Scientist: A histidine sits in a loop just beyond a leucine-rich helix, at one edge of the site on our target, a cell wall hydrolase SleB domain-containing protein from Rhodospirillales.

The target sequence is: MHDHPLSEQIDYLARTIYGEARGETDLGKQAVGWVVKNRANRGGWWGDDIVCVCVKPWQFSCWNENDPNRDKLLQVTLDDEVFAKCYSAALLVILDHCPDASVGSTHYHTRSVSPDWAKNKTPVGQIGSHLFYNDIQ

The starting minibinder is: LEEILDKYELSTEEDLEEFEEIASEMMYAVTKGFLDGFVSNKDFKENIEILLDVDDRKYEKYEEKQQ

Backbone model:
Amino acid sequence: MHDHPLSEQIDYLARTIYGEARGETDLGKQAVGWVVKNRANRGGWWGDDIVCVCVKPWQFSCWNENDPNRDKLLQVTLDDEVFAKCYSAALLVILDHCPDASVGSTHYHTRSVSPDWAKNKTPVGQIGSHLFYNDIQ
Amino acid sequence: LEEILDKYELSTEEDLEEFEEIASEMMYAVTKGFLDGFVSNKDFKENIEILLDVDDRKYEKYEEKQQ
């Protein structure tokens, strides 16, 4: 028995990618999607499934009630081609139809920020505007 | 895919796995076509919504057979 239908998992992941990476390439969207899936696979405080990881407070600001993009995030549909591309990335990630471009990462940040957790760490890769890390505790 | 769902007995775990693989491959084909520019946004939306709706209902059919 599954807690969430496949359609719900893809929808939540697609909206998370929309909030975090809608301007990135298809590969960049897939990499962000894989970070979410990698977190779900680790479980623990991340959450035990994709939906839980997506909506967990402090993981993705686009889901915050006071985020200026929240209304757009909640209202966008597959009629919007930008969202459709995010949905496509989510589908490929969830169904294992694309390789993990993030190389097992659970963390990423844009090149314009310098988070404390990234100090003295070497990213496993850069895709578009994002640096990915698979060695963060 | 609905016609396939009706034809599959879904009485064993093997039947369910086979159905899931077929549905997954159909979803991949539509999605790949969309990303490569061969499937319009409208056609992508319509096909994916149908495939996911049918896939979401597979467990209802499987559970009915277990009675």
């Amino acid at each position: 028995m599954h807690d969430h239908p496949l359609s719900e998992q893809i929808d939540y992941l697609a909206r998370t990618i929309y909030g975090e990476a809608r301007g990135e390439t298809d590969l960049g969207k897939q990499a962000v999607g894989w970070v979410v899936k990698n977190r779900a696979n680790r479980g623990g405080w991340w959450g035990d499934d994709i939906v839980c990881v997506c909506v967990k407070p402090w993981q993705f600001s686009c889901w915050n009630e006071n985020d200026p993009n929240r209304d757009k995030l909640l209202q966008v549909t597959l009629d919007d081609e930008v969202f459709a591309k995010c949905y496509s990335a989510a589908l490929l990630v969830i169904l294992d139809h694309c390789p993990d471009a993030s190389v097992g990462s659970t963390h990423y940040h844009t090149r314009s920020v310098s988070p404390d957790w990234a100090k003295n760490k070497t990213p496993v890769g850069q895709i578009g505007s994002h640096l990915f890390y698979n060695d963060i505790q | 895919l609905e016609e396939i769902l009706d034809k599959y007995e879904l009485s064993t775990e093997e039947d369910l796995e086979e159905f899931e693989e077929i549905a997954s491959e159909m979803m991949y084909a539509v999605t790949k076509g969309f990303l490569d520019g061969f499937v319009s946004n409208k056609d992508f939306k319509e096909n994916i919504e149908i495939l996911l709706d049918v896939d979401d209902r597979k467990y209802e059919k499987y559970e009915e057979k277990q009675q």

How do they meet?

Colleague: Structures and binding changes alike come from computational prediction, not measurement. That histidine, the target's His97, hydrogen-bonds with the binder's Ser24. The binder's second and third helices lie against the target's helix spanning Glu81 to Leu95, reaching its Leu78–Asp79 loop and a patch around its Leu6. Each round changes the parent, the best binder design so far.

Scientist: What happens with phenylalanine 34 to leucine and leucine 52 to tyrosine?

Colleague: That is a far poorer predicted binder. In the parent, Phe34 on the second helix covers the target's Ala84 and Lys85, while Leu52 on the third nestles among its Leu6, Ser7, Ile10 and Tyr87. Tyrosine may be too bulky there, but no reliable complex emerges to tell us.

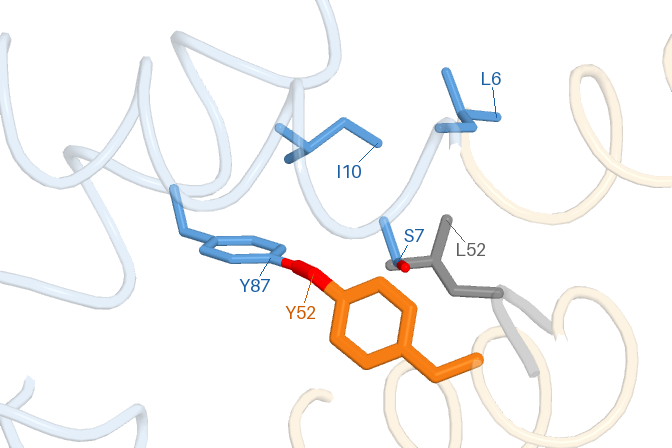
Leucine 52 to tyrosine near the target's Leu6, Ser7, Ile10 and Tyr87, with the old side chain gray, the new orange and target residues blue. Each close-up shows one of several predicted models, with close polar atoms joined by dashes; the text follows the consensus of the predictions, so the two can differ.

Scientist: And leucine 35 to lysine with lysine 45 to histidine?

Colleague: Again, a much poorer predicted binder. Lys35, on the second helix, trades packing on the target's Ser88 for Leu92 and a salt bridge to Asp26. His45, on the third, reduces the salt bridge with the target's Asp79 to a hydrogen bond. The binder's Met27 and Thr31 also leave the target's Leu91. The new charge pair apparently cannot cover those losses.

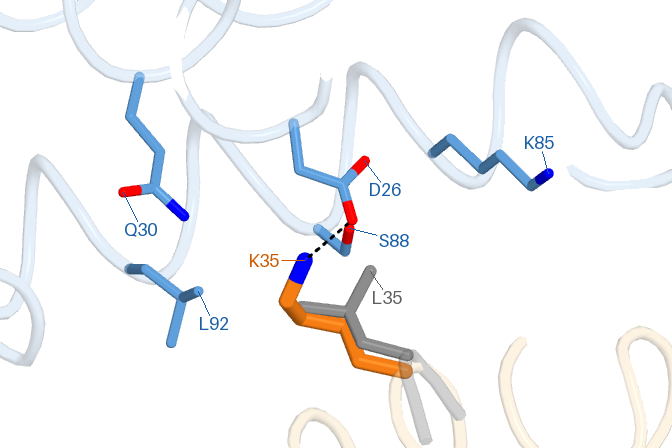
Leucine 35 to lysine near the target's Asp26, Ser88 and Leu92.

Scientist: What about phenylalanine 34 to tyrosine, asparagine 41 to leucine and glutamate 49 to leucine?

Colleague: These make a better predicted binder, which becomes the parent. Tyr34 keeps the same partners. On the third helix, Leu41 gives up a hydrogen bond to the backbone of the target's Leu78 and lies against Asp79 and Glu81. Leu49 packs on that Leu78, which glutamate only grazed. Covering this loop with nonpolar side chains plausibly helps.

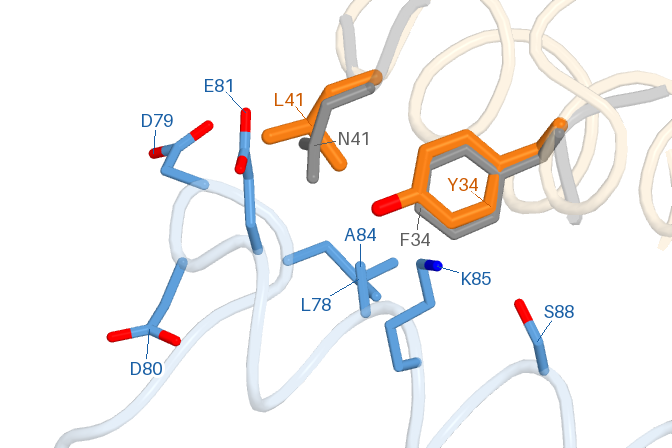
Asparagine 41 to leucine and phenylalanine 34 to tyrosine near the target's Asp79, Glu81, Ala84 and Lys85.

Scientist: Suppose we take tyrosine 34 to phenylalanine, alone?

Colleague: The result is a better predicted binder and the new parent. Both rings touch the target's Ala84 and Lys85, so contacts don't explain the preference. With this reversal, the gain over the start belongs to the two new leucines as a pair.

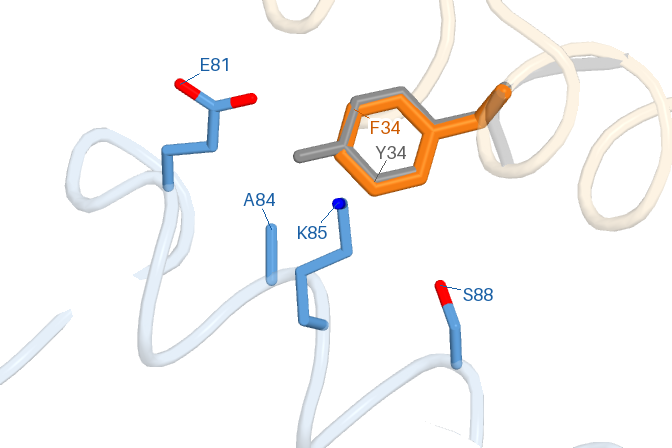
Tyrosine 34 to phenylalanine beside the target's Ala84 and Lys85.

Scientist: How do tyrosine 8 to methionine, phenylalanine 38 to lysine and phenylalanine 44 to tyrosine fare?

Colleague: They give a poorer predicted binder. Positions 8 and 38, in binder loops, make no lasting target contact either way. On the third helix, Tyr44 swaps packing against the target's Ala84 and Ser88 for a hydrogen bond to Ser88. The cost could lie there or within the binder's own fold.

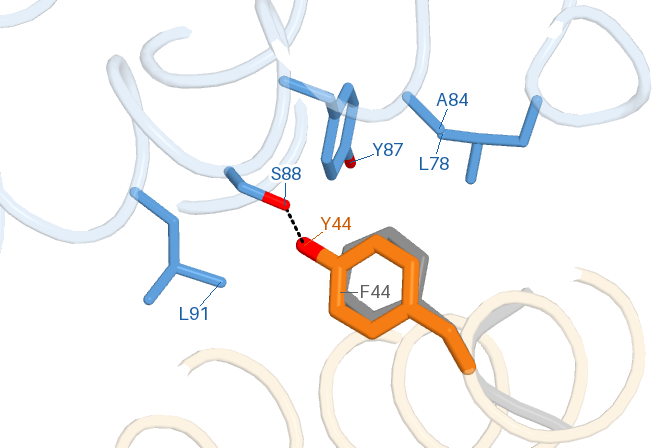
Phenylalanine 44 to tyrosine near the target's Ala84 and Ser88.

Scientist: Next, glutamate 25 to glutamine and lysine 45 to asparagine?

Colleague: That variant is a far poorer predicted binder. Position 25, on the second helix, only brushes the target's His97 in either form. Asn45 still reaches its Leu78 and hydrogen-bonds to Asp79, but has no charge for a salt bridge, a likely cost.

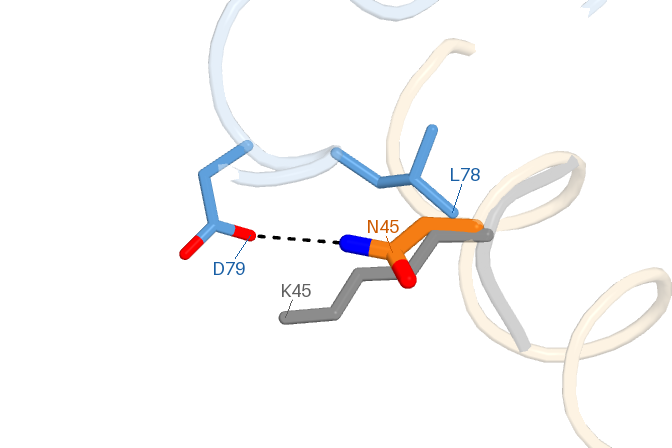
Lysine 45 to asparagine beside the target's Leu78 and Asp79.

Scientist: What of serine 24 to asparagine, leucine 41 to phenylalanine and aspartate 55 to glutamate?

Colleague: A much poorer predicted binder results. Asn24 touches the target's Leu95 but forfeits serine's hydrogen bonds to His97. Phe41 spreads across the target's Leu78 through Glu81 and Ala84, while the binder's Lys45 loses packing on Asp79. Glu55, on the third helix, drops a faint contact with the target's Leu6. Broader coverage may not replace well-placed hydrogen bonds.

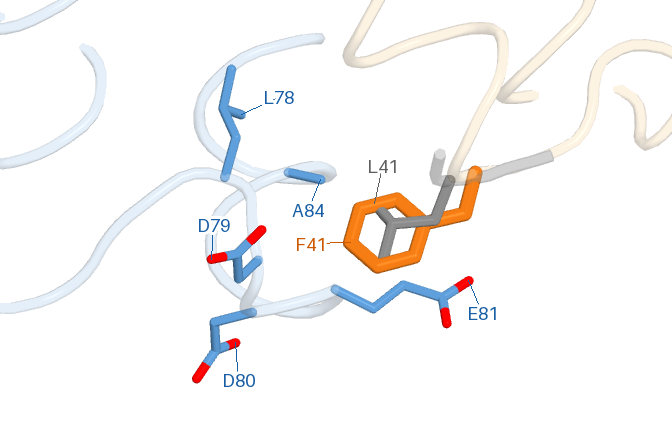
Leucine 41 to phenylalanine near the target's Leu78, Asp79, Asp80, Glu81 and Ala84.

Scientist: And just leucine 52 to valine?

Colleague: It is a poorer predicted binder. Valine keeps the target's Leu6 and Ser7 but loses Tyr87. Although nearby binder residues pick up contacts, the shorter, beta-branched side chain probably fills this spot less well and suits a helix less.

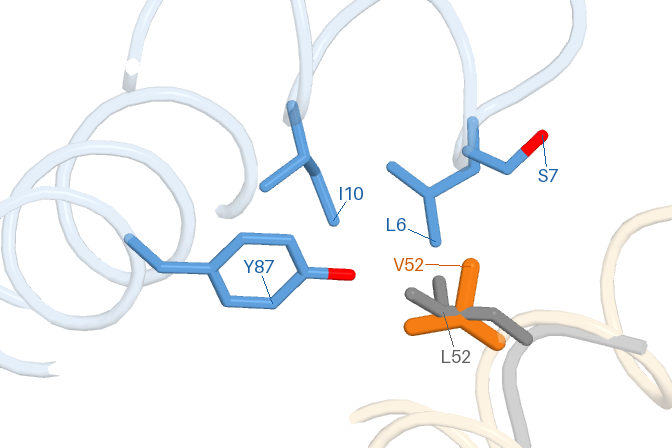
Leucine 52 to valine among the target's Leu6, Ser7, Ile10 and Tyr87.

Scientist: What if phenylalanine 44 to tyrosine accompanies leucine 52 to valine?

Colleague: This too is a poorer predicted binder. Tyr44 hydrogen-bonds to the target's Ser88, and Val52 now touches Ile10 but still misses Tyr87. Valine was already costly alone, so this says little against the tyrosine.

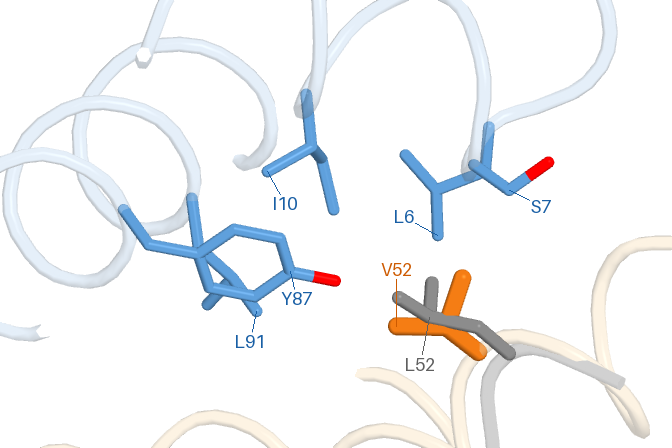
Leucine 52 to valine near the target's Ile10, Tyr87 and Leu91.

Scientist: How about methionine 27 to leucine with lysine 45 to glycine?

Colleague: Together they yield a poorer predicted binder. On the second helix, Met27 spans the target's Leu6, Leu91 and Leu95; leucine reaches only the last two. Glycine loses the salt bridge to the target's Asp79, hardly touches Leu78 and tends to destabilize helices. Either change could be responsible.

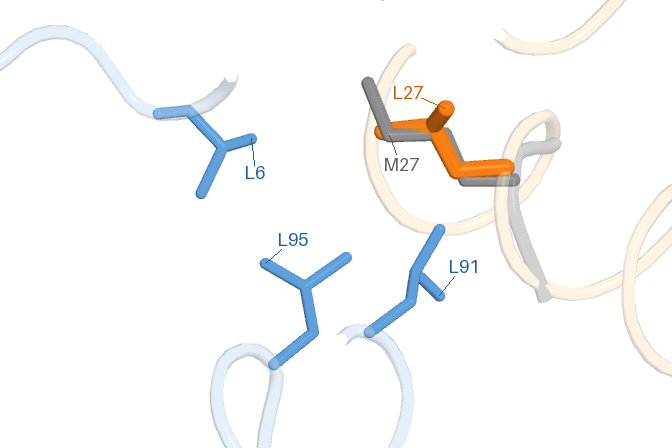
Methionine 27 to leucine among the target's Leu6, Leu91 and Leu95.

Scientist: And methionine 27 to arginine with leucine 35 to serine?

Colleague: The design is a far poorer predicted binder, with no trustworthy placement on the target. Arginine would bring charge among three target leucines, and serine would shrink the side chain resting on the target's Lys85 and Ser88. Both explanations are inferences.

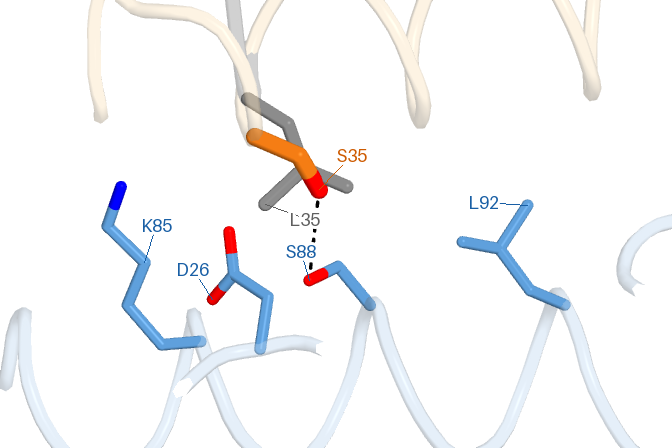
Leucine 35 to serine near the target's Lys85, Ser88 and Leu92.

Scientist: What do phenylalanine 44 to serine and glutamate 63 to leucine do?

Colleague: They make a much poorer predicted binder, again without a dependable docked structure. Glu63, far along the third helix, has no steady target partner in the parent. Suspicion therefore falls on removing the ring that covers the target's Ala84 and Ser88.

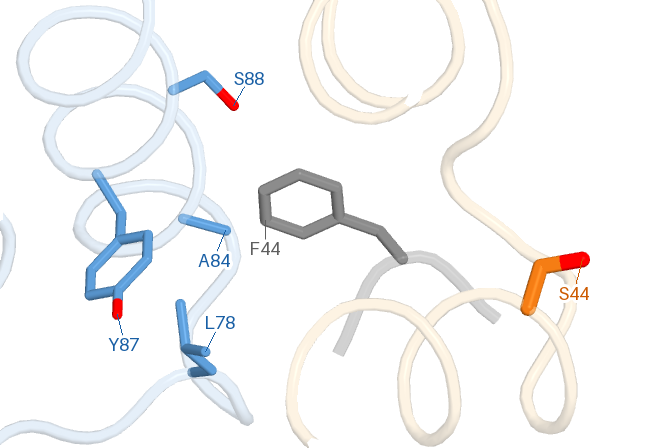
Phenylalanine 44 to serine, overlaid on the parent's pose, near the target's Ala84, Tyr87 and Ser88.

Scientist: Then methionine 27 to alanine and leucine 52 to arginine?

Colleague: That pair is a far poorer predicted binder. Of their earlier target partners, Ala27 retains only Leu91 and Arg52 only Ser7. Both let go of Leu6, suggesting that this hydrophobic patch needs substantial nonpolar side chains.

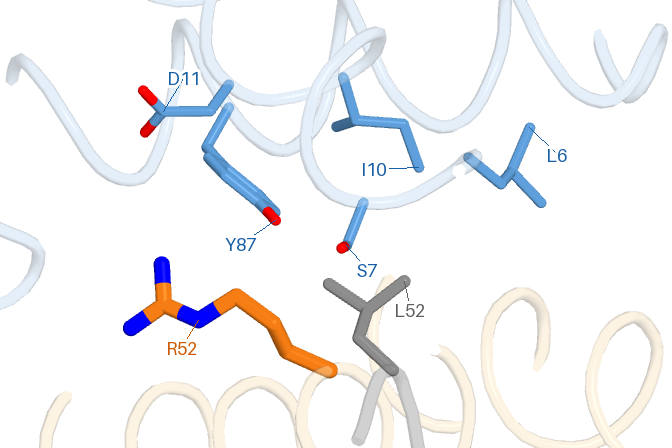
Leucine 52 to arginine near the target's Leu6, Ser7, Ile10 and Tyr87.

Scientist: What about phenylalanine 44 to tyrosine with aspartate 55 to phenylalanine?

Colleague: Here we get a better predicted binder, which takes over as parent. Tyr44 hydrogen-bonds to the target's Ser88 while keeping Ala84. Phe55 packs on the target's Leu6, which aspartate scarcely reached. The binder's Asp56 adds contact with the target's Pro5 and hydrogen bonds to the backbone of Leu6 and Ser7. Covering Leu6 may matter, but neither change is tested alone.

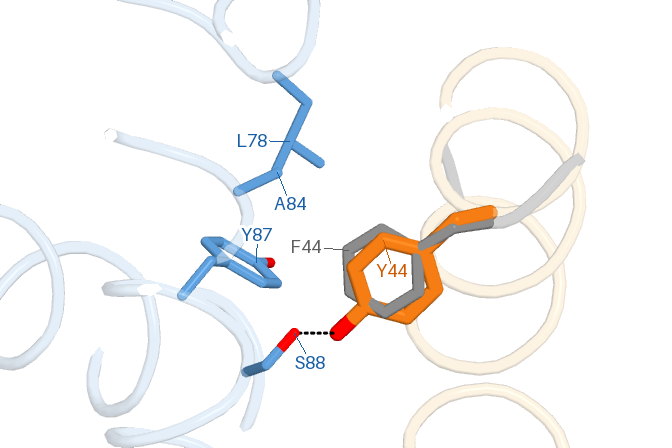
Phenylalanine 44 to tyrosine beside the target's Ala84 and Ser88.

Scientist: And isoleucine 22 to leucine?

Colleague: It is neither a better nor a poorer predicted binder to any clear degree, so the parent stays. This second-helix position holds no steady target contact with either side chain.

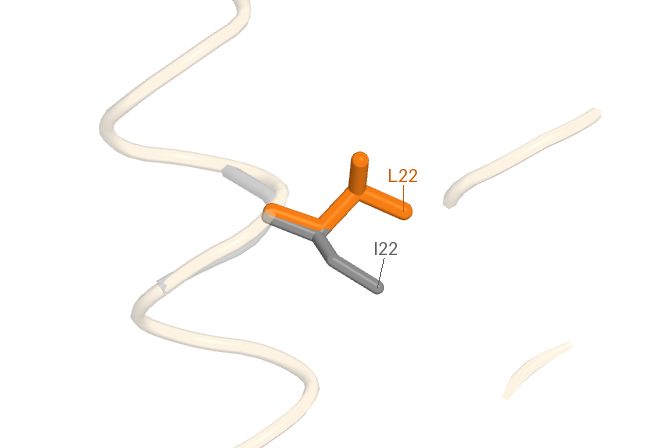
Isoleucine 22 to leucine, with no target residue near enough to draw.

Scientist: How do leucine 41 to asparagine and phenylalanine 55 to tyrosine compare?

Colleague: They give about as good a predicted binder, and aren't kept. Asn41 trades packing on the target's Asp79 for its old hydrogen bond to the Leu78 backbone, and Tyr55 still covers Leu6. Both positions seem tolerant, unless the effects cancel.

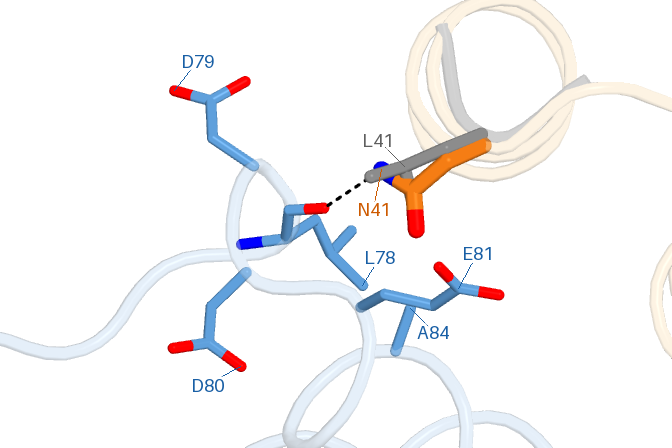
Leucine 41 to asparagine near the target's Leu78, Asp79 and Glu81.

Scientist: What about leucine 49 to arginine, phenylalanine 55 to tryptophan and aspartate 56 to asparagine?

Colleague: That combination is a poorer predicted binder. Trp55 stays on the target's Leu6, but Arg49 abandons Leu78. Asn56 keeps a hydrogen bond to the target's Ser7 while losing Pro5 and the backbone bonds. Aspartate's charge may suit the exposed amides at the start of that target helix.

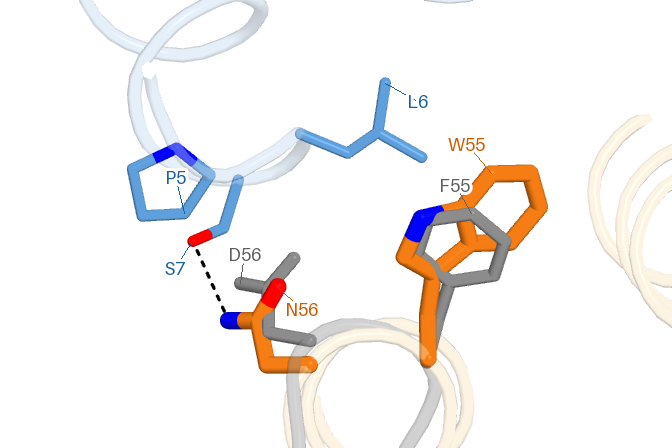
Aspartate 56 to asparagine and phenylalanine 55 to tryptophan beside the target's Pro5, Leu6 and Ser7.

Scientist: And leucine 35 to methionine, lysine 45 to asparagine and leucine 49 to alanine?

Colleague: A poorer predicted binder comes out. Met35 extends from the target's Ser88 to Asp26 and Leu92, but Asn45 loses the Asp79 salt bridge and Ala49 leaves Leu78. The binder's Tyr44 also loses Ala84 and Ser88. Those losses probably outweigh methionine's reach.

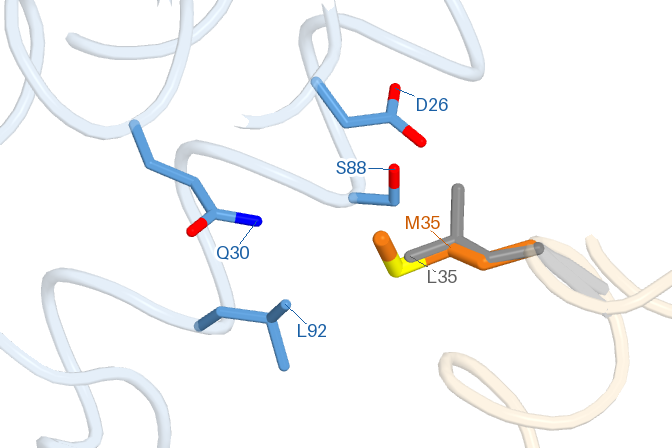
Leucine 35 to methionine near the target's Asp26, Ser88 and Leu92.

Scientist: Which design stands best overall?

Colleague: The one carrying Leu41, Tyr44, Leu49 and Phe55. It is a far better predicted binder than the start, with a confidently modelled interface.

Its sequence is: LEEILDKYELSTEEDLEEFEEIASEMMYAVTKGFLDGFVSLKDYKENILILLDVFDRKYEKYEEKQQ

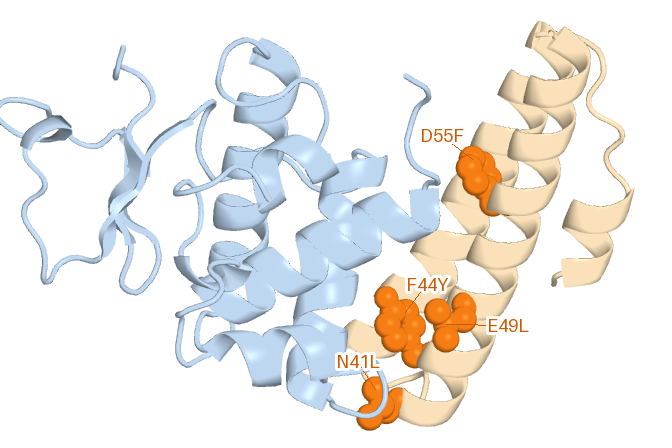
The final complex, with the target pale blue, the binder pale orange and side chains differing from the start as orange spheres.

Scientist: So what does this target want?

Colleague: The predictions favor nonpolar coverage of its leucines: binder Met27 across Leu6, Leu91 and Leu95, Tyr28 and Thr31 on Leu92, Ile48 on Leu91, Leu49 on Leu78, and an aromatic ring at 55 on Leu6. They prefer leucine to valine at 52 and phenylalanine to tyrosine at 34, and retain Leu35 and a ring at 44 over the target's Ser88. Position 41 appears to accept leucine or asparagine.

Around that core, they favor binder Ser24 for the target's His97, Lys45 for Asp79, and Asp56 for Leu6 and Ser7. Though mostly drawn from combined changes, the predictions argue against shrinking or charging positions 27, 49 and 52, removing the ring at 44, or giving up the positive charge at 45.